# Recognizing a cupin surface with an antibody Fv

The target, a ChrR-like cupin domain-containing protein, presented a mixed chemical problem. Its strands and loops placed hydrophobic side chains beside basic ones and exposed backbone groups. A binder for such a surface has to cover nonpolar patches while compensating any polar group that it strips of water.

The structures and outcomes described here were computed rather than measured, with each substitution judged by how a model rated the predicted interface.

Target sequence: MEKQVTRTSEMNWKPLIEEGVKTDGIYVKILCFDPAANRTTAFLLKFEAGASYPLHSHPAGEEIFVLEGEVRSGKDELKKGDYLYMPPGSTHSVFSKTGCILLFRVPEEVVILK

Starting antibody: VH: QVQLQESGPGLVKPSETLSLTCTVSGFSVSDYQWHWVRQAPGKGLEWLGVIASGGATYYNTPFTSRLTISVDTSKNQFSLKLSSVTAADTAVYYCARMDLDVLDHWGQGTLVTVSS VL: EIVLTQSPDFQSVTPKEKVTITCRASQSVSTSLHWYQQKPDQSPKLLIKHADELESGIPSRFSGSGSGTDFTLTINSLEAEDAATYYCQQPYYLPLTFGQGTKLEIK

Backbone model:
């Protein structure tokens, strides 16, 4: 992966669209893309008030940082400046009562020598 | 008030398909994840699978080849089909609503007996 | 798959006694552990969510504690209506799993 600079203030929010998942009220800005893996590794999600993302898992884990607003994951209520780490294979759902902006990072594993 | 009600045949012959419907009132099926859980007589609870509000599914490992969960938003219902049943599939079947990560509302349950 | 092991399997108890039921997870589920009550011929009913959060409408004699792998449901001053089977459940890893249940009977 090369150095990437993304100027989010110059981007427009796009509706999040995922097959089989109702994502109404959730918008995305892509921050970082890995062309070798052909996958997004970092992005922003904007949740409108009352929006939720259902129970889901990430095989390689997930990092979440709250940039604005509040979000609930299980028992944990997270506010601006809070960080959540989800281990590989674990699940959670995400809900925002009043709306939020979240930074997501999906860690990549490096396979070193076979 | 949220209510879930299972319906379907109480008797199914071996090798046939068990088919149940959960009718939801008080909330839209589009707003939550919906689960099926069963309980063999005198036994504990066994999770079968889930359908997300957009239709994505995840099935418990023993059922991946036999189980189909579907949703009908026009009728505010979701359904279970379990193919190739045996006597081991005799159980009370519950539908349940998941709010975030909690199964907070359950149907009354319906007994399905697999017998020739 | 996460195995939840409850203890005891069965307990005969006297009204007004304190009852403690434990649930051990085969690996950490953080605080994602819920408790359900099932009375004979009834569906399960949510009691405690996220280890220690009492569900609305549940009497305050019920409480929960724990995180990681070890969790406890406590009934302070048992009442006759609490005779039931109690299940712990985790949603932290798929598949969702339940403990084997703990049956409480009134002595």
């Amino acid at each position: 992966m090369e150095k990437q600079v993304t100027r989010t203030s110059e981007m427009n929010w796009k509706p999040l669209i995922e097959e089989g998942v109702k994502t109404d009220g959730i918008y995305v800005k892509i921050l970082c893309f890995d062309p070798a893996a052909n996958r997004t590794t970092a992005f922003l999600l904007k949740f409108e008030a009352g929006a939720s993302y259902p129970l889901h898992s990430h095989p390689a884990g997930e990092e979440i940082f709250v940039l604005e607003g509040e979000v609930r994951s299980g028992k944990d209520e997270l506010k601006k400046g809070d960080y959540l780490y989800m281990p590989p294979g674990s699940t959670h759902s995400v809900f925002s009562k009043t709306g939020c902006i979240l930074l997501f990072r999906v860690p990549e594993e490096v396979v070193i020598l076979k | 008030q949220v209510q879930l009600q299972e319906s379907g045949p109480g008797l199914v012959k071996p090798s046939e398909t068990l088919s149940l419907t959960c009718t939801v009132s008080g909330f839209s099926v589009s707003d939550y994840q919906w689960h099926w859980v069963r309980q063999a007589p005198g036994k504990g609870l066994e999770w079968l699978g889930v359908i997300a509000s957009g239709g994505a599914t995840y099935y418990n490992t023993p059922f991946t080849s036999r189980l189909t969960i579907s949703v009908d938003t026009s009728k505010n219902q979701f359904s279970l089909k379990l193919s190739s049943v045996t006597a081991a599939d005799t159980a009370v079947y519950y539908c349940a609503r998941m709010d975030l990560d909690v199964l907070d509302h359950w149907g009354q349950g319906t007994l399905v007996t697999v017998s020739s | 798959e996460i195995v939840l092991t409850q203890s005891p399997d069965f307990q005969s108890v006297t009204p007004k006694e304190k009852v403690t039921i434990t649930c051990r997870a085969s690996q950490s589920v953080s605080t994602s552990l819920h408790w359900y009550q099932q009375k004979p011929d009834q569906s399960p009913k949510l009691l405690i969510k996220h280890a220690d959060e009492l569900e609305s409408g549940i009497p305050s004699r019920f409480s929960g504690s724990g995180s990681g792998t070890d969790f406890t449901l406590t009934i302070n001053s048992l009442e006759a209506e609490d005779a039931a089977t109690y299940y712990c459940q985790q949603p932290y890893y798929l598949p969702l799993t339940f403990g084997q249940g703990t049956k409480l009977e009134i002595k």

Numbering is sequential along each chain, and antibody residues are marked heavy or light. A variant replaced the parent sequence only when it ranked higher.

## 1. Heavy Q33H/A56G

Heavy Q33H/A56G was predicted to be strongly deleterious. Heavy Q33, in CDR-H1, had rested against target P54 and L55 and hydrogen-bonded to the latter's backbone. Heavy A56, in CDR-H2, had met target G20 through packing and a backbone hydrogen bond. The variant could not be placed reliably, leaving the cause unresolved.

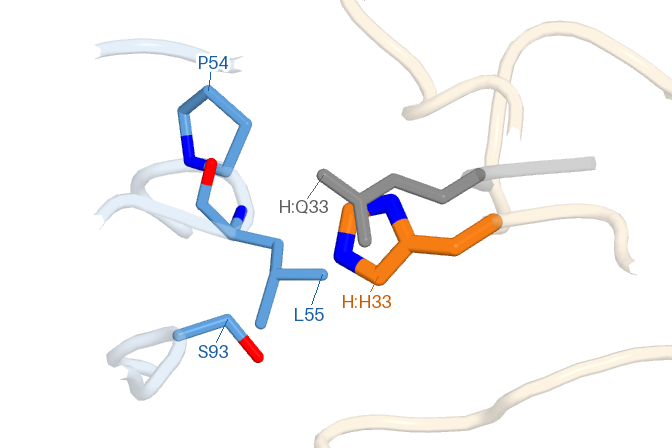
Heavy Q33H is shown with the old side chain gray, the new one orange and target P54, L55 and S93 blue. Dashes in these pictures mark polar contacts in a single prediction; some don't hold up in repeat predictions, and the text doesn't count them.

## 2. Heavy G54S/light Y92W

Heavy G54S/light Y92W ranked far lower. Heavy G54 had only grazed target G20–K22, whereas light Y92, in CDR-L3, had packed against target M86 and S90 and bonded through its backbone to target T91. No dependable complex emerged. The indole may have been too bulky, although the serine could also have contributed.

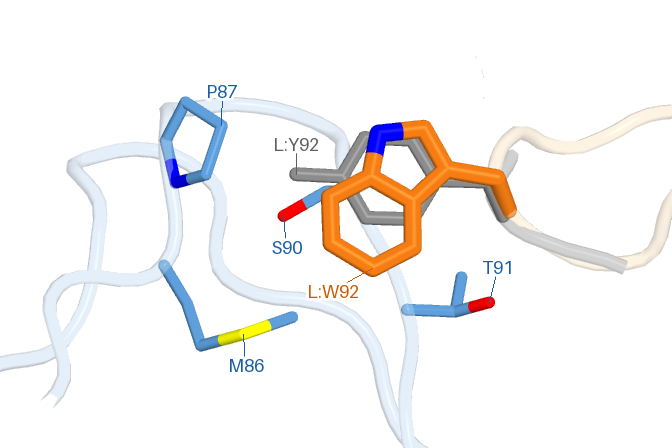
Light Y92W appears with target M86, P87, S90 and T91.

## 3. Heavy S53N

Heavy S53N was predicted to be neutral. The serine had scarcely reached target K22, while the longer asparagine lay against it and hydrogen-bonded to its backbone. The cost of desolvating the amide may have offset that gain.

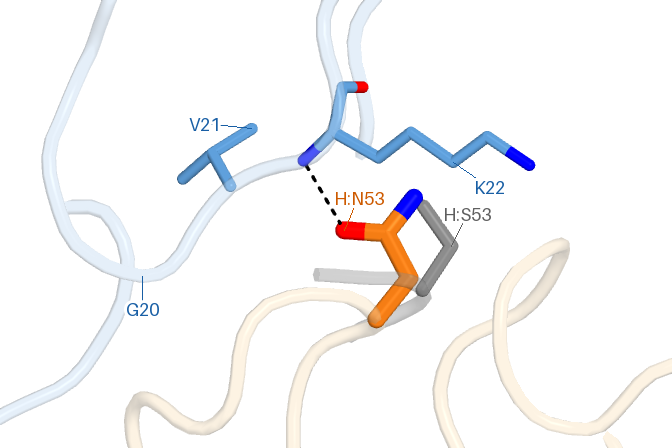
Heavy S53N is drawn with target G20, V21 and K22.

## 4. Light Y92M

Light Y92M was predicted to diminish binding sharply. With a flexible thioether replacing the ring beside target M86 and S90, the model found no convincing arrangement. This single substitution suggested that hydrophobicity alone was insufficient, and that a flat ring helped seat the backbone against target T91.

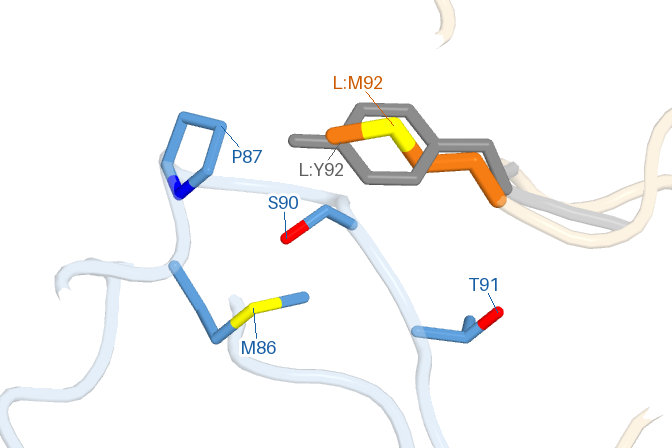
Light Y92M is shown with target M86, P87, S90 and T91.

## 5. Heavy V50W

Heavy V50W was predicted to be beneficial and entered the parent sequence. This CDR-H2 valine had made no consistent target contact, but tryptophan reached target L55, which heavy M98 also touched. Covering the leucine more fully plausibly outweighed the loss of heavy Q33's packing against target P54 and heavy L100's backbone hydrogen bond to target S93.

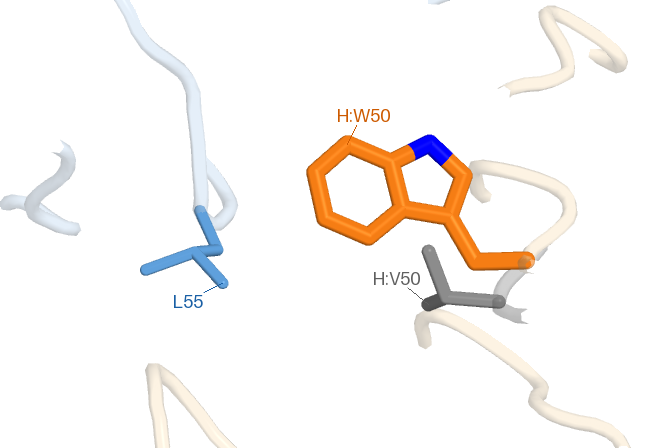
Heavy V50W appears with target L55.

## 6. Heavy G54Y/L100H

The predicted effect of heavy G54Y/L100H was negative. The tyrosine preserved the glycine's backbone bond to target G20 and added packing against target G20 and K22. In CDR-H3, leucine had covered target S93 and F95, but histidine touched only the latter. A polar ring may have suited this patch poorly, though neither substitution was tested alone.

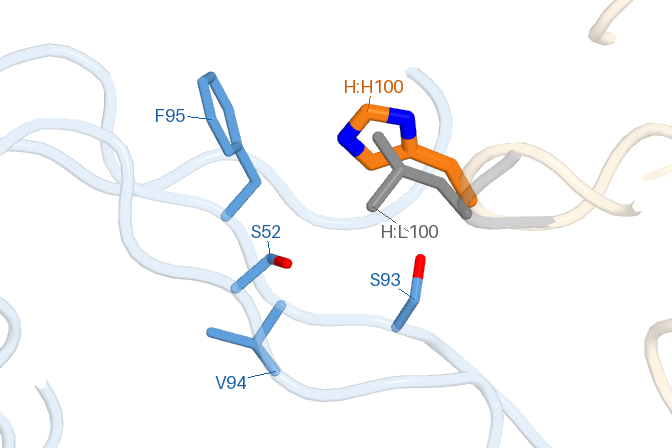
Heavy L100H is drawn with target S52, S93, V94 and F95.

## 7. Heavy S53N/light L94D

Heavy S53N/light L94D was predicted to be very harmful. In the parent sequence, heavy S53 bonded to the backbone of target K22, and light L94 leaned on target T91. The variant's geometry was uncertain. Because the asparagine had earlier been tolerated, suspicion fell on the aspartate, whose charge would be costly to bury.

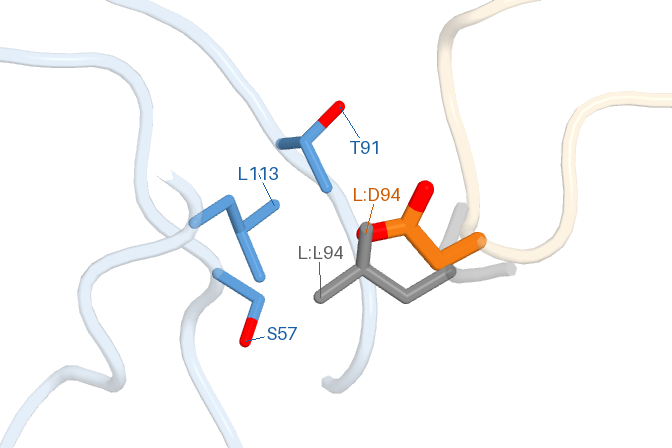
Light L94D is shown with target S57, T91 and L113.

## 8. Heavy A56G/light Y92F

Heavy A56G/light Y92F was predicted to be harmless, though no improvement. Phenylalanine kept the tyrosine's contacts and added target P87, suggesting that the hydroxyl was dispensable. Glycine kept the backbone bond to target G20 but lost the alanine's packing, while heavy S53 and G54 lost their hydrogen bonds to that loop. This tolerance pointed to heavy Q33H as the likelier liability in trial 1.

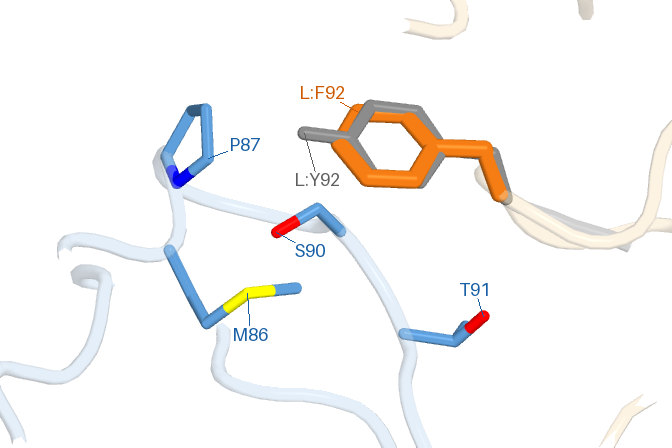
Light Y92F appears with target M86, P87, S90 and T91.

## 9. Heavy A52W/light P91L

Heavy A52W/light P91L ranked about level with the parent sequence. Where alanine had brushed target G20, tryptophan lay against target V21 and H56. Leucine retained the proline's backbone bond to target T91 and reached target L55. Heavy D101 gained hydrogen bonds to target S93, while heavy S53 lost its bond to target K22. Broader contact thus brought no predicted advantage.

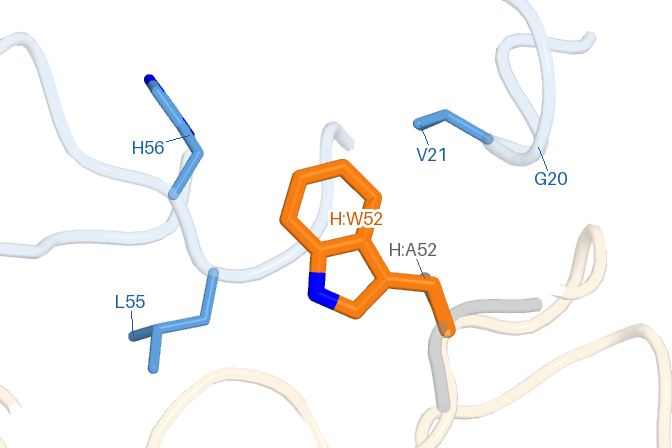
Heavy A52W is drawn with target G20, V21, L55 and H56.

## 10. Heavy L100F/light L94I

Heavy L100F/light L94I was predicted to diminish binding. Phenylalanine extended the leucine's footprint from target S93 and F95 to target R72–G74 and V94, and its backbone bonded to target S93. Isoleucine maintained the packing against target T91. Heavy Q33 lost its bond to target L55, but the contacts otherwise offered little explanation.

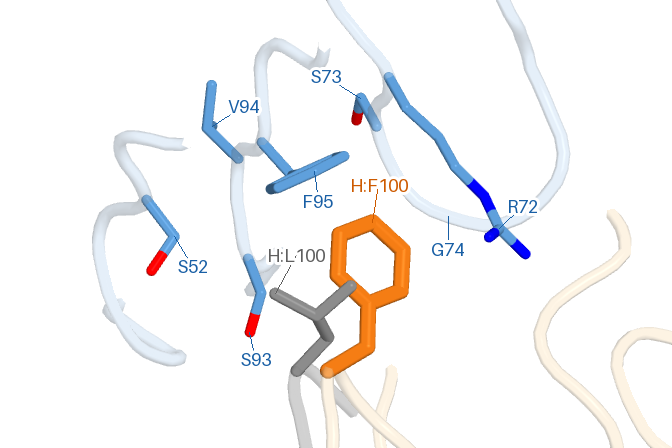
Heavy L100F is shown with target S52, R72–G74 and S93–F95.

## 11. Heavy G54V/L100F

Heavy G54V/L100F ranked lower. Phenylalanine made the same expanded contacts, while valine exchanged the glycine's backbone bond to target G20 for packing against target G20 and V21. Every ring tried at heavy position 100 had accompanied a decline, suggesting that leucine fitted better, although another substitution was always present.

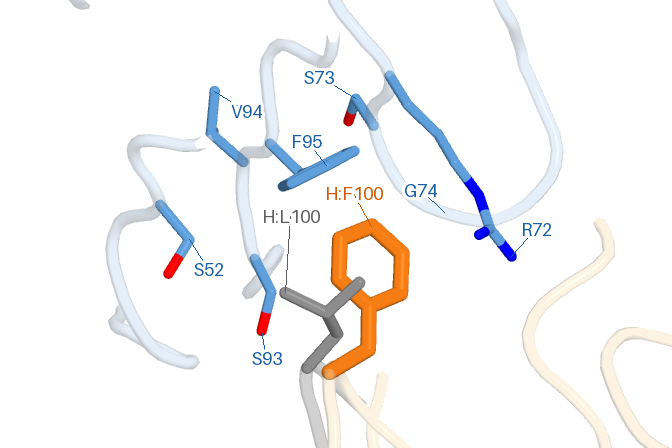
Heavy L100F appears with target S52, R72–G74 and S93–F95.

## 12. Heavy G55P/light Y92S

For heavy G55P/light Y92S, the predicted effect was strongly negative. No trustworthy binding geometry was obtained, and either substitution could have been responsible. Proline restricts the backbone and lacks an amide hydrogen, potentially disrupting the glycine's bond to target G20. Serine removed the ring that had covered target M86 and S90.

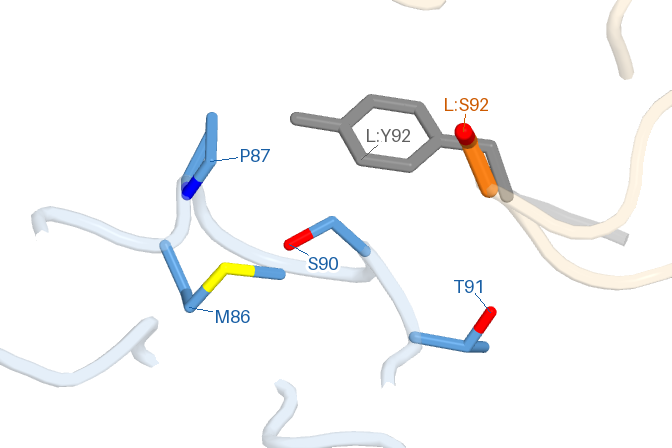
Light Y92S is drawn with target M86, P87, S90 and T91.

## 13. Heavy S53N/light P91V

Heavy S53N/light P91V was predicted to boost binding, and both substitutions were carried forward. Asparagine kept the serine's bond to the backbone of target K22 and added packing there. Valine preserved the proline's backbone bond to target T91, while light L96 came into contact with target L55. Since the asparagine had been neutral in an earlier parent sequence, an adjustment of CDR-L3 was a plausible contributor, but the valine was never tested alone.

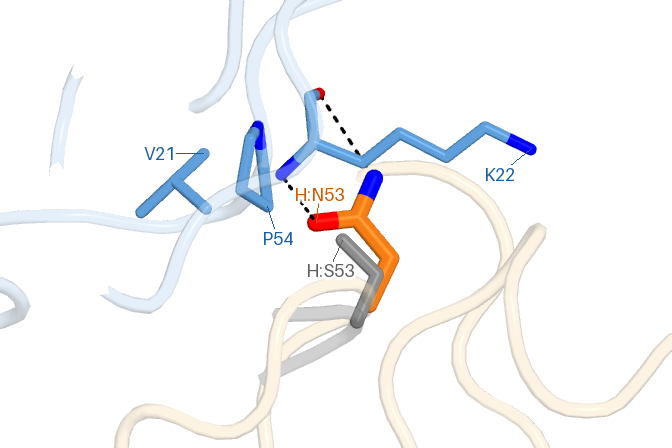
Heavy S53N is shown with target V21, K22 and P54.

## 14. Heavy M98W

Heavy M98W was predicted to be severely deleterious. Like methionine, tryptophan touched target L55, and it added a hydrogen bond to target S93. Heavy D101 also gained bonds to target G74 and S93. However, heavy L100 lost contact with target S93, and light E53 lost its salt bridge, by then made with target K75. The rigid indole may have displaced interactions worth more than those it created.

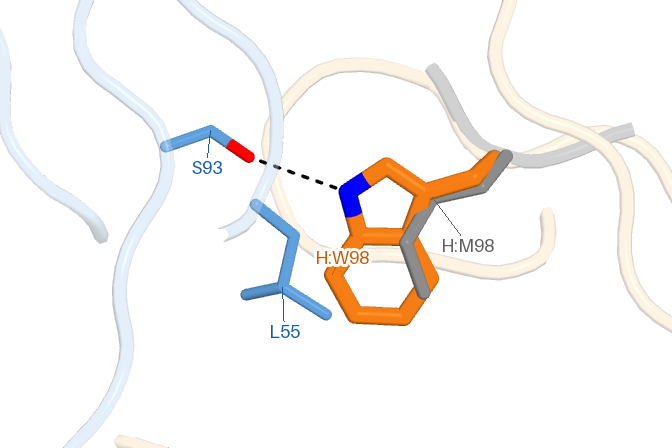
Heavy M98W appears with target L55 and S93.

## 15. Heavy Q33T/L103I

Heavy Q33T/L103I was predicted to be helpful, and the pair joined the parent sequence. The shorter threonine gave up the glutamine's bond to the backbone of target L55 and only skimmed target P54. Neither residue at heavy position 103 engaged the target consistently, and light L96 lost its contact with target L55. These contacts did not explain the gain, although β-branched side chains might have shaped the loops favorably.

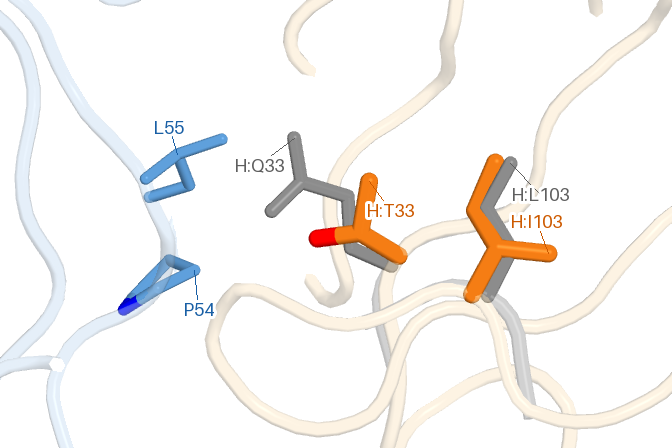
Heavy Q33T/L103I is drawn with target P54 and L55.

## 16. Heavy W50V/light Y93F

Heavy W50V/light Y93F ranked far below the parent sequence. Valine gave up the tryptophan's contact with target L55 and touched target L113 instead, whereas phenylalanine retained the tyrosine's packing against target G89 and S90. Light Y92 gained contact with target P87, and light E53 lost its salt bridge to target K75. Taken with trial 5, this implicated the missing indole, without excluding a role for the lost hydroxyl.

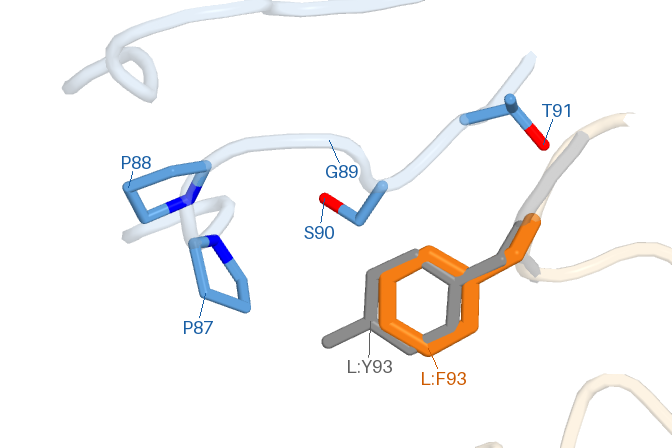
Light Y93F is shown with target P87–T91.

## The highest-ranked design

The variant from trial 15 was best overall and ranked far above the start, with a confidently predicted interface. It carried heavy Q33T/V50W/S53N/L103I and light P91V.

Final antibody: VH: QVQLQESGPGLVKPSETLSLTCTVSGFSVSDYTWHWVRQAPGKGLEWLGWIANGGATYYNTPFTSRLTISVDTSKNQFSLKLSSVTAADTAVYYCARMDLDVIDHWGQGTLVTVSS VL: EIVLTQSPDFQSVTPKEKVTITCRASQSVSTSLHWYQQKPDQSPKLLIKHADELESGIPSRFSGSGSGTDFTLTINSLEAEDAATYYCQQVYYLPLTFGQGTKLEIK

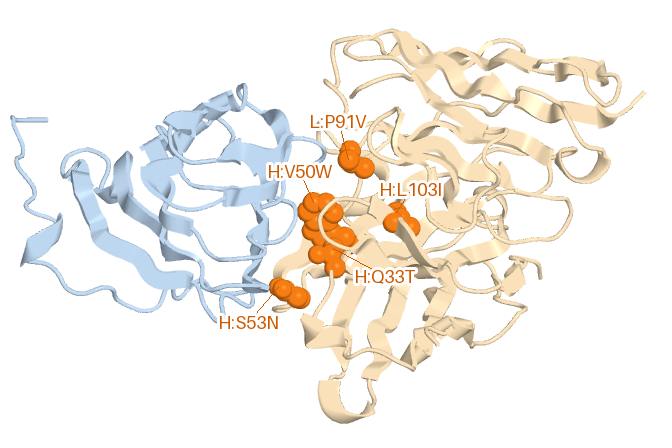
The final complex is shown with the target pale blue, the antibody pale orange and side chains that differ from the start as orange spheres.

## What the predictions favored

Against target L55, the predictions favored a large aromatic side chain at heavy position 50 and flexible methionine at heavy position 98. Aliphatic heavy L100 appeared best suited to target S93 and F95. Light position 92 called for tyrosine or phenylalanine against target M86 and S90, supported by backbone bonds and nonpolar light L94 at target T91.

Polar contacts completed the modelled interface. The small residues heavy G54, G55 and A56 offered their backbones to target G20, while heavy N53 and D31 engaged target K22. Acidic light D52 and E53 paired with target K75, although none of the salt-bridging residues was varied. Heavy T33, heavy I103 and light V91 were favored only as members of paired substitutions.

The predictions argued most directly against methionine at light position 92 and tryptophan at heavy position 98. Paired trials also cautioned against tryptophan or serine at light position 92, aspartate at light position 94, histidine at heavy position 33 and rings at heavy position 100. Added contacts alone were a poor guide to predicted binding.